The target is the bacterial hydrogenase maturation factor HypA: MSICEGILQVMEEQAASQQFKRVKSVWLEIGPLAGVELDALRFGFDVVTRDSLADGARLEIIEMPGTAWCLACSKSVPIRQRFDACPECGSFQLQITGGDELRIKELEVD

Our starting antibody Fv, numbered sequentially along each chain, is: VH: QVQLVQSGAEVKKPGASVKVSCKAFGYVFLFYRTHWVRQAPGQGLEWVGWINNFNGDTNYAQKFQGRVTMTRDTSISTAYMELSRLRSDDTAVYYCARTDNESKALDIWGQGTMVTVSS VL: DIQMTQSPSSVSASVGDRVTIACRASESIINNLNWYQQRPGKAPQLLIYAASSLQSGVPSRFSGSGSGTDFTLTINSLQPEDFATYYCQQNLISPFTFGGGTKLEIK

The two are predicted to dock like this:
Amino acid sequence: MSICEGILQVMEEQAASQQFKRVKSVWLEIGPLAGVELDALRFGFDVVTRDSLADGARLEIIEMPGTAWCLACSKSVPIRQRFDACPECGSFQLQITGGDELRIKELEVD
Amino acid sequence: QVQLVQSGAEVKKPGASVKVSCKAFGYVFLFYRTHWVRQAPGQGLEWVGWINNFNGDTNYAQKFQGRVTMTRDTSISTAYMELSRLRSDDTAVYYCARTDNESKALDIWGQGTMVTVSS
Amino acid sequence: DIQMTQSPSSVSASVGDRVTIACRASESIINNLNWYQQRPGKAPQLLIYAASSLQSGVPSRFSGSGSGTDFTLTINSLQPEDFATYYCQQNLISPFTFGGGTKLEIK
């Protein structure tokens, strides 16, 4: 709910500054490490935006890749979960470098 | 206008704690990380840590591990840094800053909070 | 931890001069290098990110270059408002360490 309320707040602020009245589509960039359940997000978006400038808007989700720096290998590796081992060497000494994104990429408006 | 506004200067005795606030305006606080950086008088910048405003995850420089706690209140778009067991070499200006999502750099900084630790 | 070393620690220059400031990382940070300007008594301001990308609103006389471990900030045709302290920072892995700073003073 607070995520979807934040999205609505951004849309309302943009509508005021850019002089549009309706949002037709919202594109979000979300990484696998952002801690977001996508089905719950889609449901919450429908609920929160009901009777708003974004009522009935499409929610499009761009899934971002998970990446980490392996301290053992000294290189960037792909990951799917926070506690994955390095796929190259099996080390758990990873720092997450990408995949925790949650942001609005684009709005389609009237 | 996008900005970060910090709480006012603090004077503390050694052994005390300080909690500095950082309120965000003009952007959706939840979608960003907040960093804390300090600067002792006449010295350079020192990274303290960050908090993920969305989920509350933190990452601290090892030097501060065990003494620093970063929190946030998403309902009022405010990040906090608490530093405990203060000593005189903690005297510094403490800045909050946000990470820009595209550049990953610290693009908006608070005005700084002077914390003075003296007996 | 990745150590960031700036040189020189200070430099004196005149308005109109070209100034370069070096930053060296203790291990490769690819292009994960940012430059900040700090005027006396003010918070730092972002100048350059990703080694060479100019932040919006920053004058074109500022430029960044380098990759790997060696990076340079260049100021062409120095202006009075450019007399400040400059910091590099790596943002590849935490702790996101800063260089020691380079103070640019009027000659």

Structures and outcomes alike are computed, so a prediction rather than an assay settles each comparison.

## Mutant 1: heavy N55F/light L92V

We begin with a substitution in each chain. Heavy Asn55, in CDR-H2, just grazes target Arg82, while light Leu92, in CDR-L3, rests against target Trp69. Predicted binding is weaker, so we keep the starting design. The mutant cannot be placed reliably on the target. A shorter valine may reach the tryptophan less well, but either substitution could be responsible.

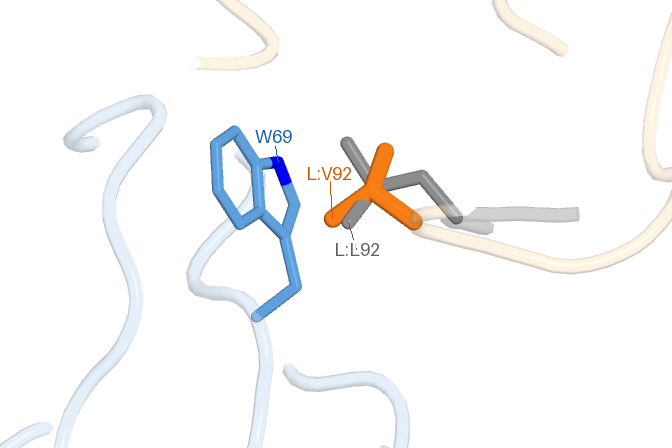
Light L92V is shown beside target Trp69, with the old side chain in gray, the new one in orange and the target in blue. Dashes in these pictures mark polar contacts in a single prediction; only those that persist from model to model count as bonds in the text.

## Mutant 2: heavy R33H

Heavy Arg33, in CDR-H1, forms a salt bridge with target Asp100. With histidine here, predicted affinity is lower, and arginine stays. No trustworthy binding geometry emerges, but histidine is shorter and mostly uncharged at neutral pH, so it probably makes a poor partner for the aspartate.

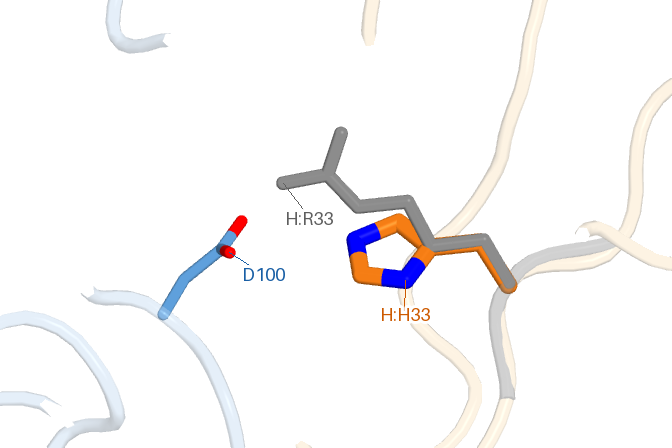
Heavy R33H is overlaid on the earlier design's pose, with target Asp100.

## Mutant 3: heavy F31D

In the same loop, heavy Phe31 nestles against target Ile7, Leu102 and Ile104. Aspartate is predicted to diminish binding, so we set it aside. Its contacts are uncertain, though putting a small, charged side chain among these hydrophobic residues is likely to be costly.

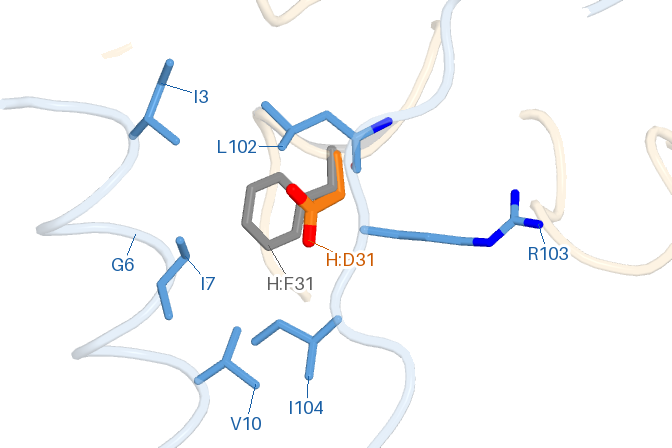
Heavy F31D is overlaid on the earlier design's pose, among target residues including Ile7, Leu102 and Ile104.

## Mutant 4: heavy N101Q

Now to CDR-H3, where heavy Asn101 lies against target Arg103. Glutamine keeps the amide and adds a methylene. Predicted affinity is much higher, and this becomes the best design so far.

The glutamine still lies against target Arg103. Elsewhere, heavy Phe31 picks up target Gly6 and light Ile93 picks up target Leu71, while heavy Phe54 loses target Leu102. The extra reach may let the interface settle differently, although the local contact does not explain so large a gain.

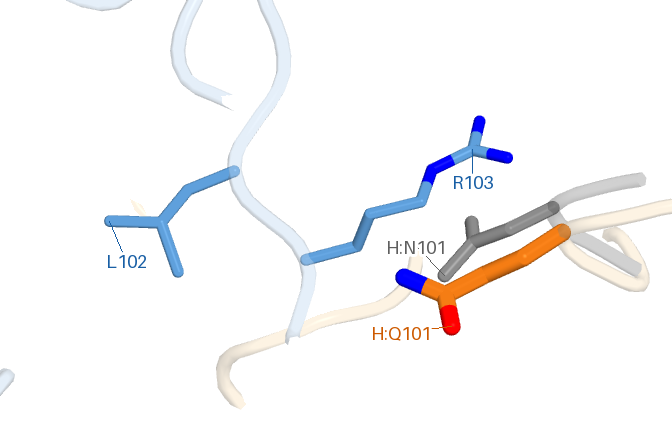
Heavy N101Q appears with target Leu102 and Arg103.

## Mutant 5: heavy K104H/light N31D

In the best design so far, heavy Lys104 of CDR-H3 makes a salt bridge with target Glu101, and light Asn31 of CDR-L1 has no consistent partner on the target. When we replace both, the modelled interaction gets much weaker, and neither substitution is kept. The mutant has no dependable placement. Losing the lysine's charge is a plausible cause, but we cannot separate it from the added aspartate.

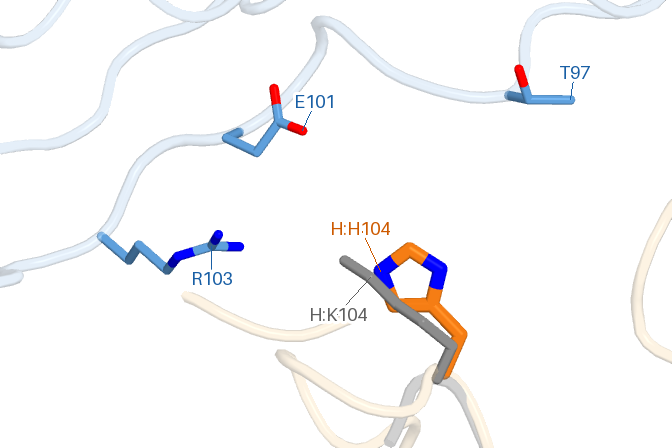
Heavy K104H is drawn with target Thr97, Glu101 and Arg103.

## Mutant 6: heavy F54L

Heavy Phe54, in CDR-H2, presses against target Ile3 and Val36. Leucine is predicted to boost binding greatly, and we carry it forward. It keeps the contact with target Ile3 and gives up Val36, while heavy Arg33 gains a salt bridge to target Glu101. Perhaps a smaller hydrophobic side chain lets the neighboring loop sit better against the acidic residues.

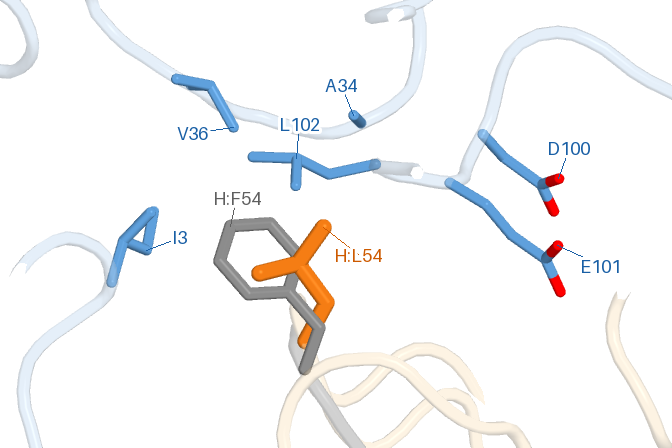
Heavy F54L is shown among target residues including Ile3, Val36 and Glu101.

## Mutant 7: heavy L30I/F31L

Back in CDR-H1, heavy Leu30 contacts target Ile3, and heavy Phe31 now spans target Ile3, Gly6, Ile7, Val10 and Leu102. Both replacements are hydrophobic. Predicted binding is far weaker, so the pair is dropped.

Heavy Ile30 only brushes target Ser2 and Ile3, and heavy Leu31 retains just target Leu102. Heavy Gln101 gains a backbone hydrogen bond to target Arg103, but heavy Arg33, Asn52 and Glu102 lose their links to target Glu101, Asp100 and Arg103, respectively. Shape seems to matter here as well as hydrophobicity, though we cannot divide the loss between the substitutions.

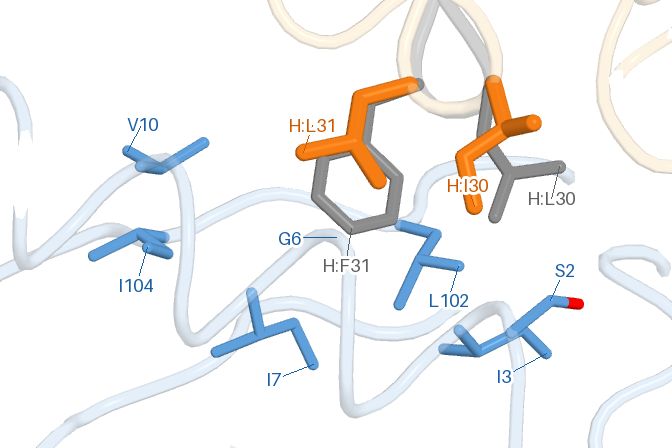
Heavy L30I/F31L appears with target residues including Ile3, Ile7, Val10 and Leu102.

## Mutant 8: heavy G26N

Heavy Gly26, at the start of CDR-H1, makes no lasting contact with the target. With asparagine, predicted affinity is essentially unchanged, and we keep glycine. The new side chain finds no steady partner either, which may be why it matters little, although heavy Leu54 does pick up target Ala34.

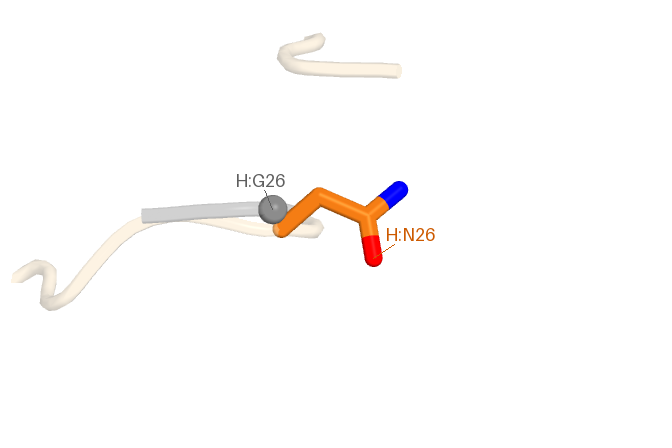
Heavy G26N is shown with no target residue near enough to draw.

## Mutant 9: heavy L30T

Here heavy Leu30, which leans on target Ile3, changes alone. The modelled interaction gets far weaker, so leucine remains. We have no reliable complex to inspect. Threonine is shorter and more polar, and like the isoleucine we saw earlier it branches close to the backbone, so leucine's shape may suit this spot better.

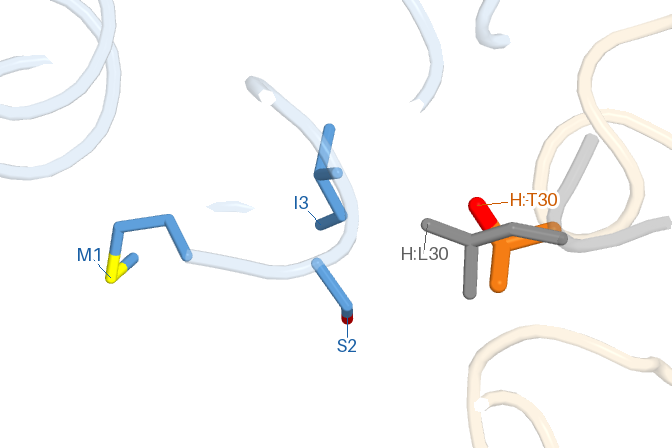
Heavy L30T is drawn beside target Met1, Ser2 and Ile3.

## Mutant 10: heavy N52D/light S94D

Heavy Asn52, in CDR-H2, hydrogen bonds to the backbone of target Asp100. Light Ser94, in CDR-L3, makes a backbone hydrogen bond to target Gln95. Turning both into aspartate is predicted to diminish binding, and we keep neither.

Light Asp94 preserves its backbone bond, but heavy Asp52 loses touch with the target. Heavy Lys104 gains a salt bridge to target Asp100, while heavy Phe31, Arg33 and Asp57 lose target Val10, Glu101 and Arg82, respectively. Repulsion between heavy Asp52 and target Asp100 is a reasonable guess, though this pair does not isolate it.

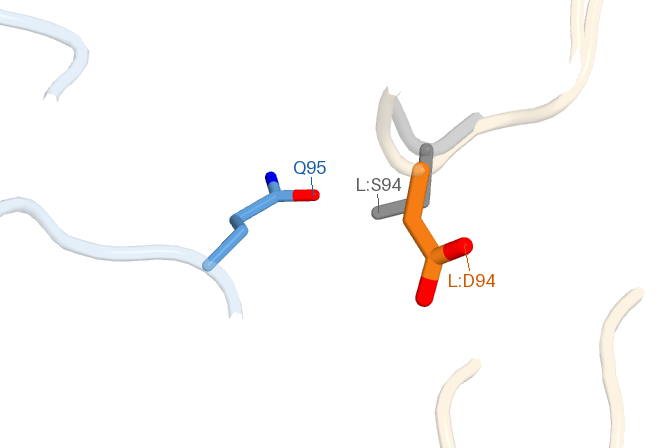
Light S94D is shown with target Gln95.

## Mutant 11: heavy R33K

We return to heavy Arg33, which now forms salt bridges with target Asp100 and Glu101. Predicted binding is stronger with lysine, giving a new best design so far. Both bridges survive. Together with the histidine result, this suggests that positive charge matters here, but the contacts do not explain lysine's advantage over arginine.

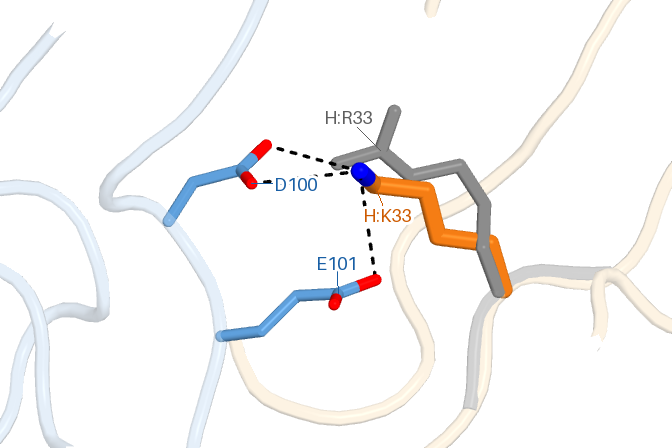
Heavy R33K appears beside target Asp100 and Glu101.

## Mutant 12: heavy F29I/light S94R

Heavy Phe29, in CDR-H1, has no stable contact with the target. Light Ser94 hydrogen bonds to target Gln95 through both backbone and side chain. The modelled interaction gets stronger, and both substitutions go forward.

Heavy Ile29 likewise stays off the target. Light Arg94 keeps the backbone bond, lies along target Gln95 and hydrogen bonds to the backbone of target Ile96. Heavy Phe31 and Gln101 gain contact with target Ile104 and Arg103, respectively, and heavy Thr74, in the framework, bonds to the backbone of target Met1. Meanwhile, heavy Val28 loses target Gly6, heavy Asn55 loses target Leu33, and light Ile93 loses target Gln95. Arginine's reach is a tempting explanation, but the isoleucine could also help by reshaping its loop.

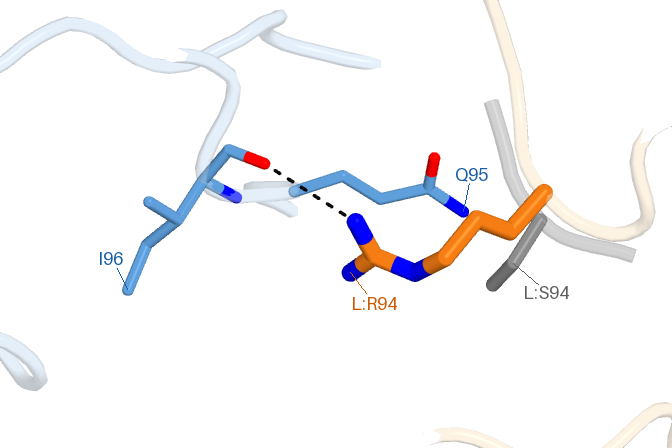
Light S94R is drawn with target Gln95 and Ile96.

## Mutant 13: heavy F31S

Heavy Phe31 now touches Gly6, Ile7 and Val10 on the target's helix and Leu102 and Ile104 on its strand. With serine, predicted affinity is much lower, so phenylalanine stays. Serine hydrogen bonds to the backbone of target Leu102, but the ring's packing is gone, as is the bond from heavy Thr74 to target Met1. A polar contact apparently cannot make up for an unfilled hydrophobic groove.

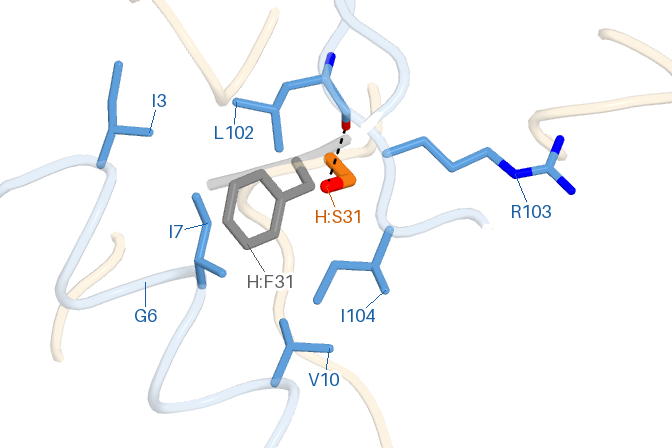
Heavy F31S is shown among target residues including Ile7, Val10, Leu102 and Ile104.

## Mutant 14: heavy L54M/light R94P

Heavy Leu54 now sits against target Ile3, Ala34, Glu101 and Leu102, and light Arg94 holds target Gln95 and Ile96. Predicted binding is weaker for this pair, and the best design so far stands.

Methionine keeps the leucine's partners, whereas proline only skims target Gln95. Heavy Leu30 shifts from target Ile3 to Met1, heavy Phe31 loses target Ile104, and light Ile93 loses target Leu71. Proline, lacking both a backbone NH and arginine's reach, is the likelier cause, though it is not tested alone.

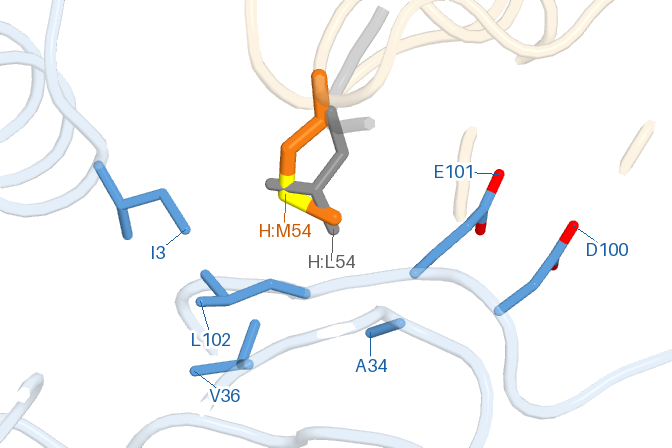
Heavy L54M appears with target residues including Ile3, Ala34, Glu101 and Leu102.

## Mutant 15: heavy G26K/V28F

In CDR-H1, heavy Gly26 now lightly brushes target Glu13, and heavy Val28 rests on target Gln9 and Val10. The substitutions are predicted to diminish binding and are not kept.

Lysine finds no steady partner, while phenylalanine keeps the valine's contacts and adds target Glu13. Heavy Asn55 regains its bond to the backbone of target Leu33, and heavy Thr74 loses target Met1. These contacts offer no clear reason for the decline.

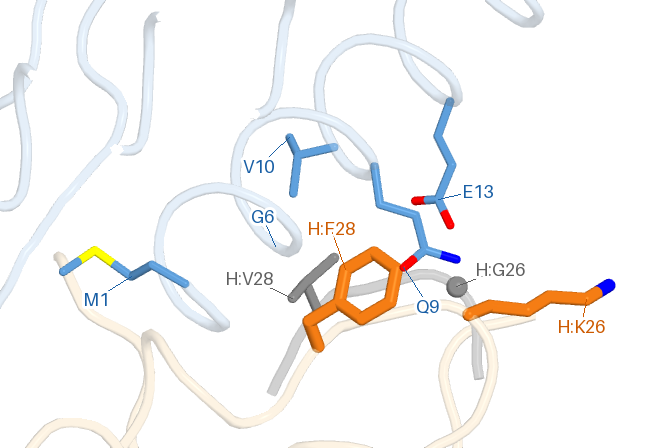
Heavy G26K/V28F is drawn with target residues including Gln9, Val10 and Glu13.

## What the predictions favor

The best design overall is mutant 12, which carries heavy F29I/R33K/F54L/N101Q and light S94R. Its predicted affinity is much higher than that of the starting design, and its interface is modelled with confidence.

Its sequence is: VH: QVQLVQSGAEVKKPGASVKVSCKAFGYVILFYKTHWVRQAPGQGLEWVGWINNLNGDTNYAQKFQGRVTMTRDTSISTAYMELSRLRSDDTAVYYCARTDQESKALDIWGQGTMVTVSS VL: DIQMTQSPSSVSASVGDRVTIACRASESIINNLNWYQQRPGKAPQLLIYAASSLQSGVPSRFSGSGSGTDFTLTINSLQPEDFATYYCQQNLIRPFTFGGGTKLEIK

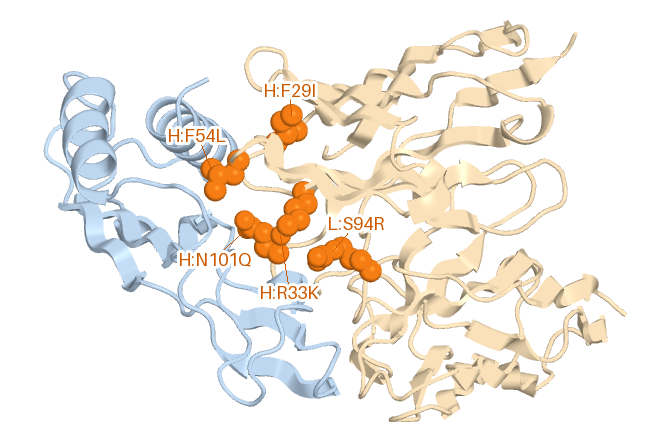
The whole final complex shows the target in pale blue and the binder in pale orange, with side chains that differ from the start as orange spheres.

So what does HypA ask of a binder? At the hydrophobic surface formed by target Ile3, Ile7, Val10, Leu102 and Ile104, the predictions favor phenylalanine at heavy 31, supported by leucines at heavy 30 and 54. At target Asp100 and Glu101, they favor lysines at heavy 33 and 104, with a neutral amide at heavy 52. Beside target Arg103, they prefer glutamine to asparagine at heavy 101. Heavy Glu102 and Asp57 pair with target Arg103 and Arg82, respectively, though neither is varied here.

Light Ile30, Leu92 and Ile93 give target Trp69 a hydrophobic cover. Arginine at light 94, favored together with isoleucine at heavy 29, hydrogen bonds to the target's strand at Gln95 and Ile96.

The predictions argue most directly against small polar or acidic residues at heavy 31, threonine at heavy 30, histidine at heavy 33 and phenylalanine at heavy 54. More tentatively, because the evidence comes from paired substitutions, they disfavor aspartate at heavy 52, loss of charge at heavy 104 and proline at light 94.